# Substitutions in an antibody against an Ig-like domain-containing protein

The target is an Ig-like domain-containing protein: MLTSTTPEDLAAAGQDGTYRCWATAYPLHETSSIPLGAHDATSPRLALRWLRERTRNVTDQLDMAYAQPGRYWLRDETEHERALAYLTTSTAYQLTLHDENTRYVLVAYPPGVTS

The starting antibody Fv, its heavy chain (HC) and light chain (LC) each numbered sequentially, is: VH: QVQLPESGPRLVKPSETLSLTCSVSGESIINYNVGWTWIRQHPGKGLEWIGNIYQGSITEYSPSLKTRLTISIDTSKNQFYLRLNSATAADTAVYYCARLLEVVTLQADLFDYLDVWGQGTTVTVSS VL: DIVMTQSPLSLPVTPGEPASISCRSSQSLVNDKGLNYLDWYLQKPGQSPQLLIYLASKRASGVPDRFSGSGSGTYFTLKISRVEAEDVGVYYCMQTRQDPYTFGQGTKVEIK

Folding the sequences together gives this model.
């Protein structure tokens, strides 16, 4: 299903907002998470660029079987268009990658998201 | 709206393979934020988590079932499957598929919950 | 495995009165940030389970505010401030702190 984005939503997000991007590892059965980097982007495109670079880095460290979802995501142009649509409509975008006992969550969080 | 109907044979003979299908409707099964999940409910007992499958066929299995269990996904049919080999009477249950939604907060807190459940299908293992 | 123990197993109620269900875990469900990985589900007669409460105390979308959850660590409570007829069914707690995810045995709430 396609959702439309109003011109005002795009203008607000692209002009004044900071898109907070980060990646975190969550080992199963542990209480602590491990930060894997963060970045403040000035536009949806720059936020997506950071997500793609970080996804590649995480994916490159995974064993081959666990790397496949990240490899698919990196080539999935339809999904990248969905991510841009989320960010331009003030919706956070996240993806989760796995290895045997760790989850890696990568997020771009646009300005103006309400809890 | 997302729906997760289960289907498959209602009667399975001991030692045979229990096979079920979950059809995902209302959204694409290609989803990087969910685990597609099987749960069962034994007669007179509570719920038991069976396992999850994630995008890219990455699986998590209940240790008690792992040696007999296969969960698989077919993205072209928008379906995922349960196969439990060497069925016994102890496998008699209502089987549910469900969606395990994974959520992260601004504070980087990660949690999940089962936000959509199928209607359930009863499987009886009997001679 | 984390064993989840519910009490009571059967809870007859009168509509309009409060109800309380407890859930105890064999291991702590809290993480270092104070989050408790304990959810509550309701299975109404003839239906599949539905989420009521997540992270011990947060209501899922569409859940009436007469439902509240509390507790931390190994002991948790679900309260219904004024039971309605539609609240009958079996209530389950579930931990998602570690694999395998495990449920309590269920508490059957029914009208007296």
């Amino acid at each position: 299903m396609l959702t439309s984005t109003t011109p005002e939503d795009l203008a607000a997000a692209g002009q004044d907002g900071t898109y907070r991007c980060w990646a975190t590892a969550y080992p199963l059965h542990e209480t602590s998470s491990i930060p894997l980097g963060a970045h403040d982007a000035t536009s949806p495109r720059l936020a997506l660029r950071w997500l793609r670079e970080r996804t590649r880095n995480v994916t490159d460290q995974l064993d081959m079987a666990y790397a496949q979802p990240g490899r698919y995501w990196l080539r999935d142009e339809t999904e990248h268009e969905r991510a841009l649509a989320y960010l331009t409509t003030s919706t956070a975008y996240q993806l989760t990658l796995h290895d045997e006992n760790t989850r890696y969550v990568l997020v771009a969080y646009p300005p103006g998201v309400t809890s | 709206q997302v729906q997760l109907p289960e289907s498959g044979p209602r009667l399975v003979k001991p030692s045979e393979t229990l096979s079920l299908t979950c059809s995902v409707s209302g959204e694409s099964i290609i989803n990087y934020n969910v685990g597609w999940t099987w749960i069962r409910q034994h007669p007179g007992k509570g719920l038991e988590w069976i396992g999850n499958i994630y995008q890219g066929s990455i699986t998590e299995y209940s240790p008690s079932l792992k040696t007999r269990l296969t969960i698989s996904i077919d993205t072209s049919k928008n379906q995922f499957y349960l196969r439990l080999n060497s069925a016994t009477a102890a496998d008699t249950a209502v089987y549910y598929c469900a969606r395990l939604l994974e959520v992260v907060t601004l504070q980087a807190d990660l949690f999940d919950y089962l936000d959509v459940w199928g209607q359930g299908t009863t499987v009886t293992v009997s001679s | 495995d984390i064993v989840m123990t519910q009490s009571p197993l059967s809870l007859p109620v009168t509509p309009g009165e409060p109800a309380s269900i407890s859930c105890r875990s064999s291991q702590s469900l809290v993480n270092d940030k104070g989050l408790n990985y304990l959810d509550w589900y309701l299975q109404k007669p003839g239906q599949s389970p539905q989420l009521l409460i997540y992270l011990a105390s947060k209501r899922a979308s569409g859940v009436p505010d007469r439902f509240s959850g509390s507790g931390s660590g190994t002991y948790f409570t679900l309260k219904i401030s004024r039971v309605e007829a539609e609240d009958v069914g079996v209530y389950y707690c579930m931990q998602t702190r570690q694999d395998p995810y495990t449920f309590g045995q269920g508490t059957k709430v029914e009208i007296k």

Every structure and binding effect here comes from computation rather than measurement.

## HC Asn33Ser + HC Thr105Met

We begin with a pair that gives a much poorer predicted binder. HC Asn33 in CDR-H1 originally hydrogen-bonds to the backbone of target Gln94, while HC Thr105 in CDR-H3 only grazes target Trp22. Serine may be too short, or methionine too bulky, but the variant cannot be placed reliably enough to tell.

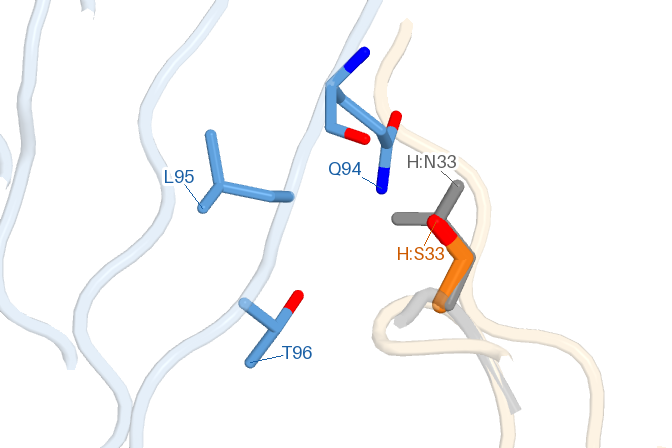
HC Asn33Ser is overlaid on the earlier pose near target Gln94, Leu95 and Thr96, with the old side chain gray, the new one orange and the target blue. Dashes in these pictures mark polar contacts in a single prediction; the text goes by what most predictions agree on, which may be fewer bonds.

## HC Leu106His + LC Arg97His

Predicted binding is essentially unchanged. In CDR-H3, HC His106 keeps leucine's contact with target Tyr109, loses Trp22 and adds a backbone hydrogen bond to Arg20. LC residue 97 stays peripheral. Elsewhere, HC Ala108 picks up target Trp22 and HC Glu60 loses its salt bridge to target Arg103, so gains and losses may cancel.

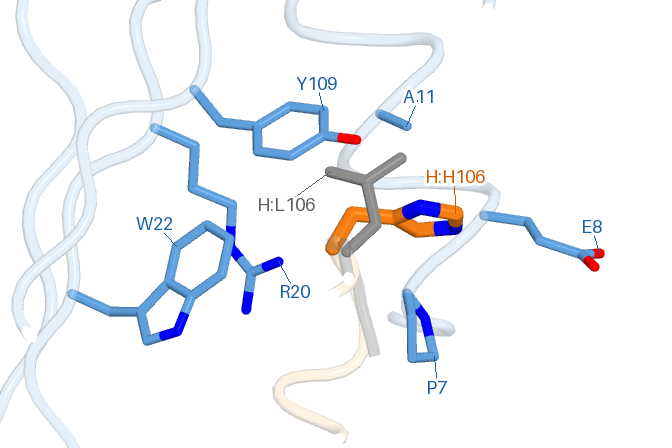
HC Leu106His is shown with target Arg20, Trp22 and Tyr109.

## HC Tyr32Asp + HC Glu102Gly

This variant is a poorer predicted binder. HC Tyr32 in CDR-H1 had rested against target Trp73, Glu79 and Leu95, and HC Glu102 in CDR-H3 had paired with target Arg103. The new binding position is uncertain, and either loss could be responsible.

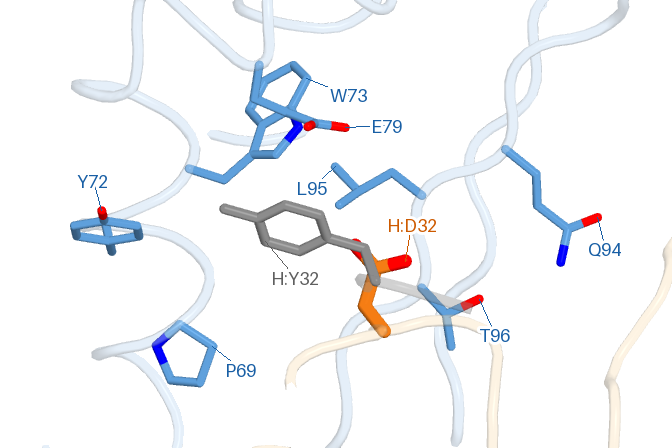
HC Tyr32Asp is shown with target Trp73, Glu79 and Leu95.

## HC Tyr32Ile + HC Tyr54Asn

Replacing both tyrosines makes a far poorer predicted binder, with no dependable placement. Besides the HC Tyr32 ring, we remove HC Tyr54 in CDR-H2, which lay against target His98 and hydrogen-bonded to Arg103. Smaller side chains probably cannot cover the same surface.

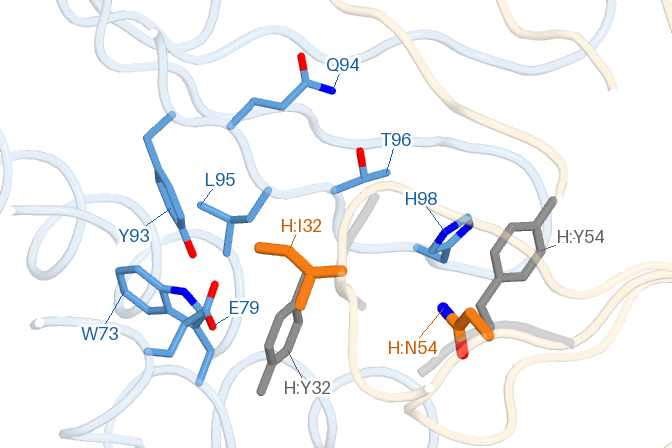
HC Tyr32Ile + HC Tyr54Asn is overlaid on the earlier pose near target Trp73, Glu79 and His98.

## HC Gly56Tyr

Here we get a better predicted binder. Glycine in CDR-H2 hardly reached target Pro69, whereas tyrosine lies against both Pro69 and Tyr72, helical residues whose rings suit an aromatic partner. Neighboring HC Gln55 also gains contact with target Pro69 and hydrogen bonds to His98 and the Thr96 backbone. This becomes the best design so far.

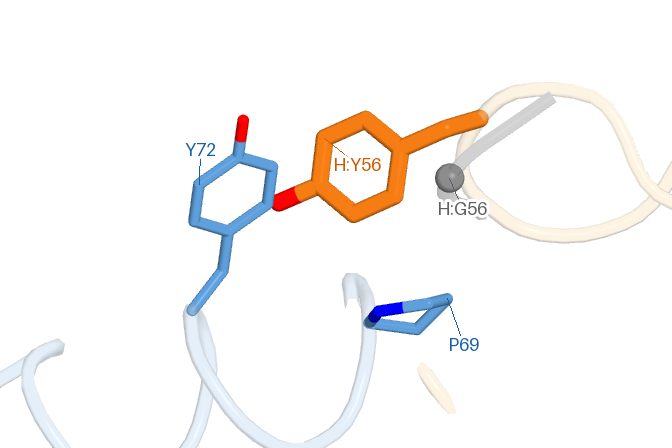
HC Gly56Tyr is shown with target Pro69 and Tyr72.

## HC Tyr54Asn + HC Tyr56His

The result is a much poorer predicted binder than the best design so far. The two tyrosines had covered target His98, Pro69 and Tyr72, and without them no convincing complex emerges. HC Tyr54Asn has now appeared in two damaging pairs, which makes it a suspect, though it is never tested alone.

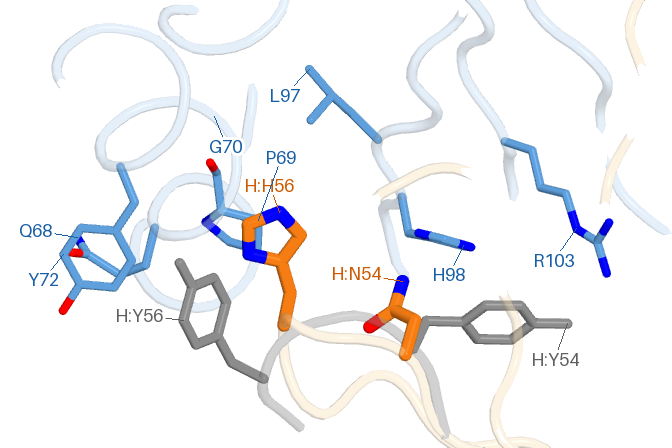
HC Tyr54Asn + HC Tyr56His is overlaid on the earlier pose near target Pro69, Tyr72, His98 and Arg103.

## HC Asp112Asn

This substitution yields a better predicted binder, and we keep it. HC Asp112 in CDR-H3 formed a salt bridge with target Arg103, while asparagine makes no lasting contact. The contacts do not explain the gain. Perhaps a third acid is surplus where HC Glu60 and HC Glu102 can already meet that arginine.

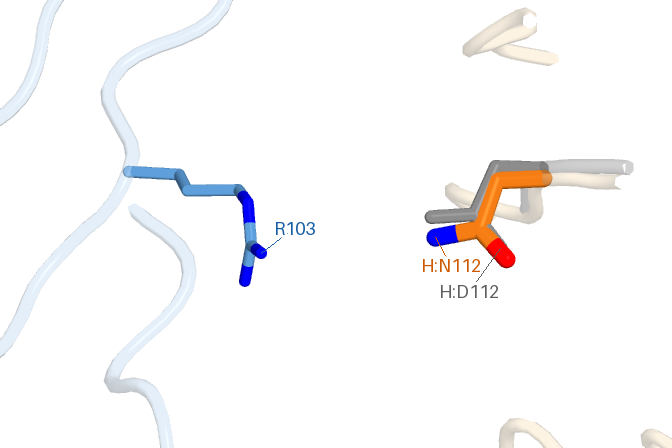
HC Asp112Asn is shown with target Arg103.

## HC Ile30Ser

A far poorer predicted binder results. HC Ile30 in CDR-H1 had no persistent target contact, and serine merely brushes target Glu79. Yet HC Gln55 loses its hydrogen bond to the target Thr96 backbone, suggesting that isoleucine supports the loops from behind.

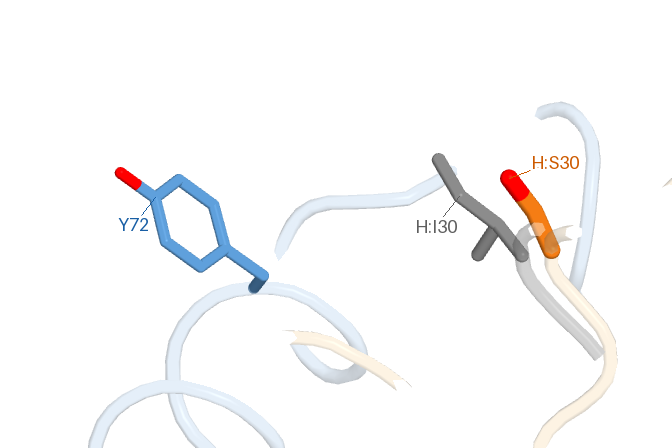
HC Ile30Ser is shown with target Tyr72.

## HC Thr105Val + LC Arg97His

This pair, too, is a much poorer predicted binder, and its position is unresolved. HC Thr105 had only skimmed target Trp22 and Tyr109, and LC Arg97 target Thr31, so lost contacts explain little. Since LC Arg97His was tolerated in an earlier pair, the threonine may matter for loop shape, but no trial isolates it.

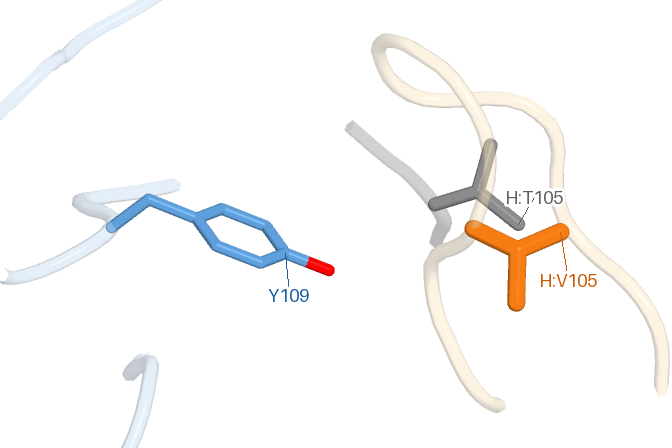
HC Thr105Val is overlaid on the earlier pose near target Tyr109.

## HC Ala108Asp

One substitution is enough to make a far poorer predicted binder. The backbone of HC Ala108 in CDR-H3 hydrogen-bonded to target Tyr26. With aspartate, the antibody sits differently, and this residue meets target Ala38, His39, Trp50 and Arg54. The original fit presumably cannot accommodate a larger, charged group here.

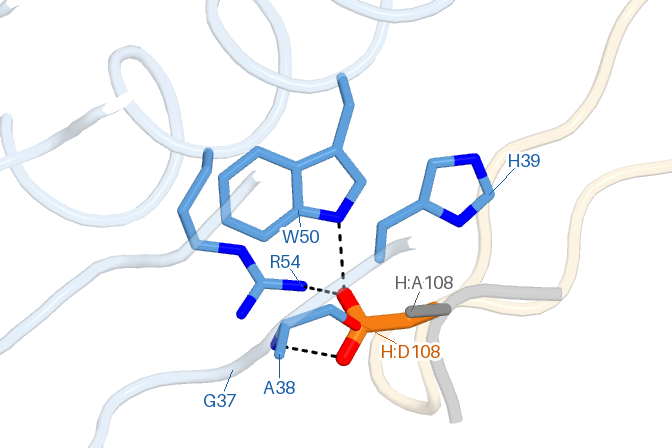
HC Ala108Asp is shown near target Ala38, His39, Trp50 and Arg54, with the old binder overlaid on the new pose.

## HC Tyr56Asp

Aspartate here makes a poorer predicted binder. It still touches target Pro69 and adds a hydrogen bond to His98, but gives up Tyr72. The bonds from HC Tyr32 to target Asp76 and from HC Gln55 to target Thr96 also disappear. One new polar contact seems a poor exchange for the ring.

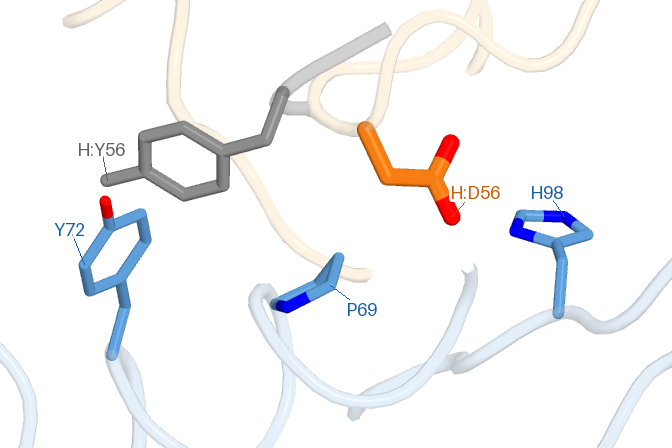
HC Tyr56Asp is shown with target Pro69, Tyr72 and His98.

## HC Leu106Pro + LC Asn31Arg

Together these give a better predicted binder, and both carry forward. HC Pro106 retains target Tyr109 and adds Thr114 and Ser115. In CDR-L1, where asparagine had no stable partner, the longer LC Arg31 hydrogen-bonds to the backbone of target Glu30. Either change could drive the gain.

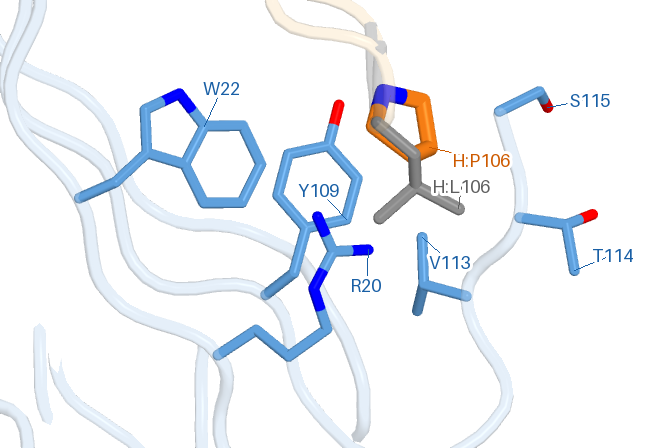
HC Leu106Pro is shown with target Tyr109, Thr114 and Ser115.

## HC Pro106Tyr + HC Leu110Phe

Two new CDR-H3 aromatics make a better predicted binder again, and we keep both. HC Tyr106 trades target Ser115 for Trp22, retains Tyr109 and Thr114, and adds a backbone hydrogen bond to Tyr109. HC Phe110 adds target Thr96 to leucine's contacts with Tyr26, Arg103 and Val105. Broader coverage of these strands plausibly outweighs losses elsewhere, including the LC Arg31 bond, though the credit cannot be divided.

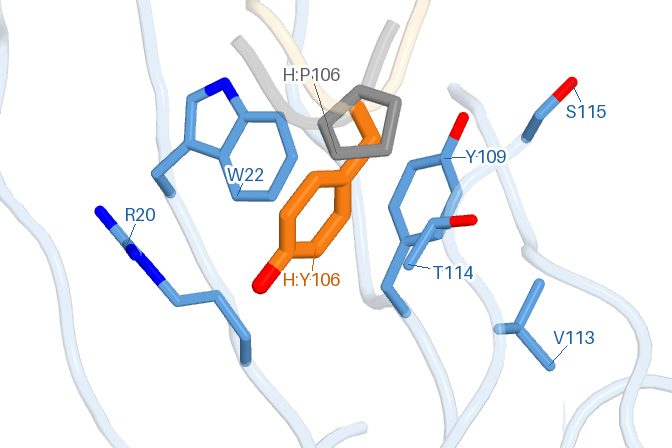
HC Pro106Tyr is shown with target Trp22, Tyr109 and Thr114.

## HC Glu60Val

This is neither a better nor a poorer predicted binder, so the glutamate stays. Valine in CDR-H2 gives up the salt bridge to target Arg103 and replaces it with nothing. That pairing appears dispensable, perhaps because HC Glu102 also serves the arginine.

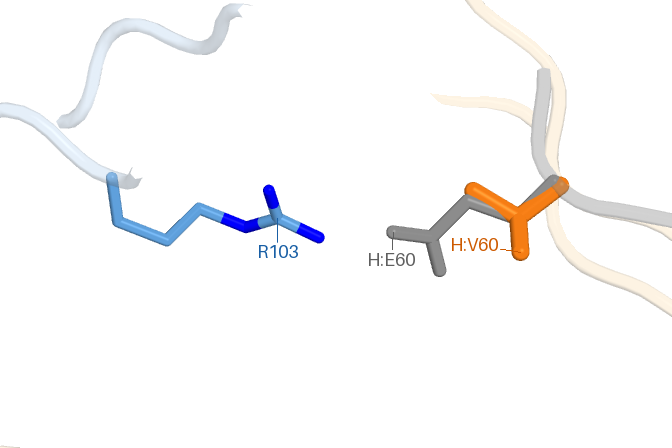
HC Glu60Val is shown with target Arg103.

## HC Ser57Asp + LC Asp99Glu

The pair leaves predicted binding about level and is not kept. HC residue 57 loses a faint contact with target Gln68, while LC Glu99 in CDR-L3 just reaches target Arg103. Both positions appear to lie at the rim of the interface.

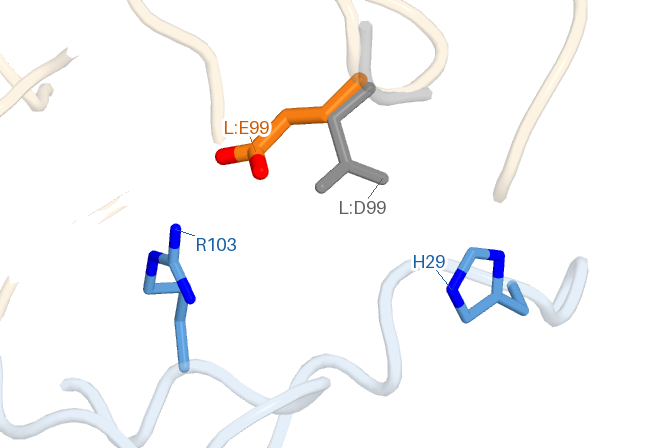
LC Asp99Glu is shown with target His29 and Arg103.

## The overall best design

The best design carries HC Gly56Tyr + HC Leu106Tyr + HC Leu110Phe + HC Asp112Asn + LC Asn31Arg. It is a far better predicted binder than the start, with a confidently modelled interface.

Its sequence is: VH: QVQLPESGPRLVKPSETLSLTCSVSGESIINYNVGWTWIRQHPGKGLEWIGNIYQYSITEYSPSLKTRLTISIDTSKNQFYLRLNSATAADTAVYYCARLLEVVTYQADFFNYLDVWGQGTTVTVSS VL: DIVMTQSPLSLPVTPGEPASISCRSSQSLVRDKGLNYLDWYLQKPGQSPQLLIYLASKRASGVPDRFSGSGSGTYFTLKISRVEAEDVGVYYCMQTRQDPYTFGQGTKVEIK

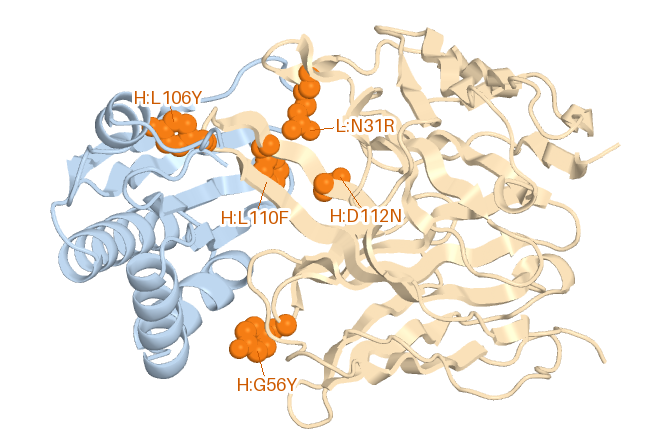
The whole final complex has the target in pale blue, the binder in pale orange and the side chains that differ from the start as orange spheres.

## What this target wants

The predictions favor aromatic side chains on the heavy chain. HC Tyr32 covers target Trp73 and Leu95, HC Tyr54 meets target His98, and HC Tyr56 meets target Tyr72. On the strands, HC Tyr106 lies against target Trp22 and Tyr109, and HC Phe110 against target Tyr26 and Val105.

Between these rings, the models retain polar anchors: HC Asn33 and HC Gln55 along target Gln94 to Thr96, and HC Glu102 at target Arg103. HC Val104 supplies a compact hydrophobic contact with target Val105 and Val107. Further salt bridges to Arg103 seem unnecessary, and neutral asparagine is preferred at HC 112.

The predictions argue against shrinking the tyrosines or placing aspartate at HC 56 or HC 108. They also favor preserving HC Ile30 and, less certainly, HC Thr105, which hardly touch the target but may hold the loops in shape.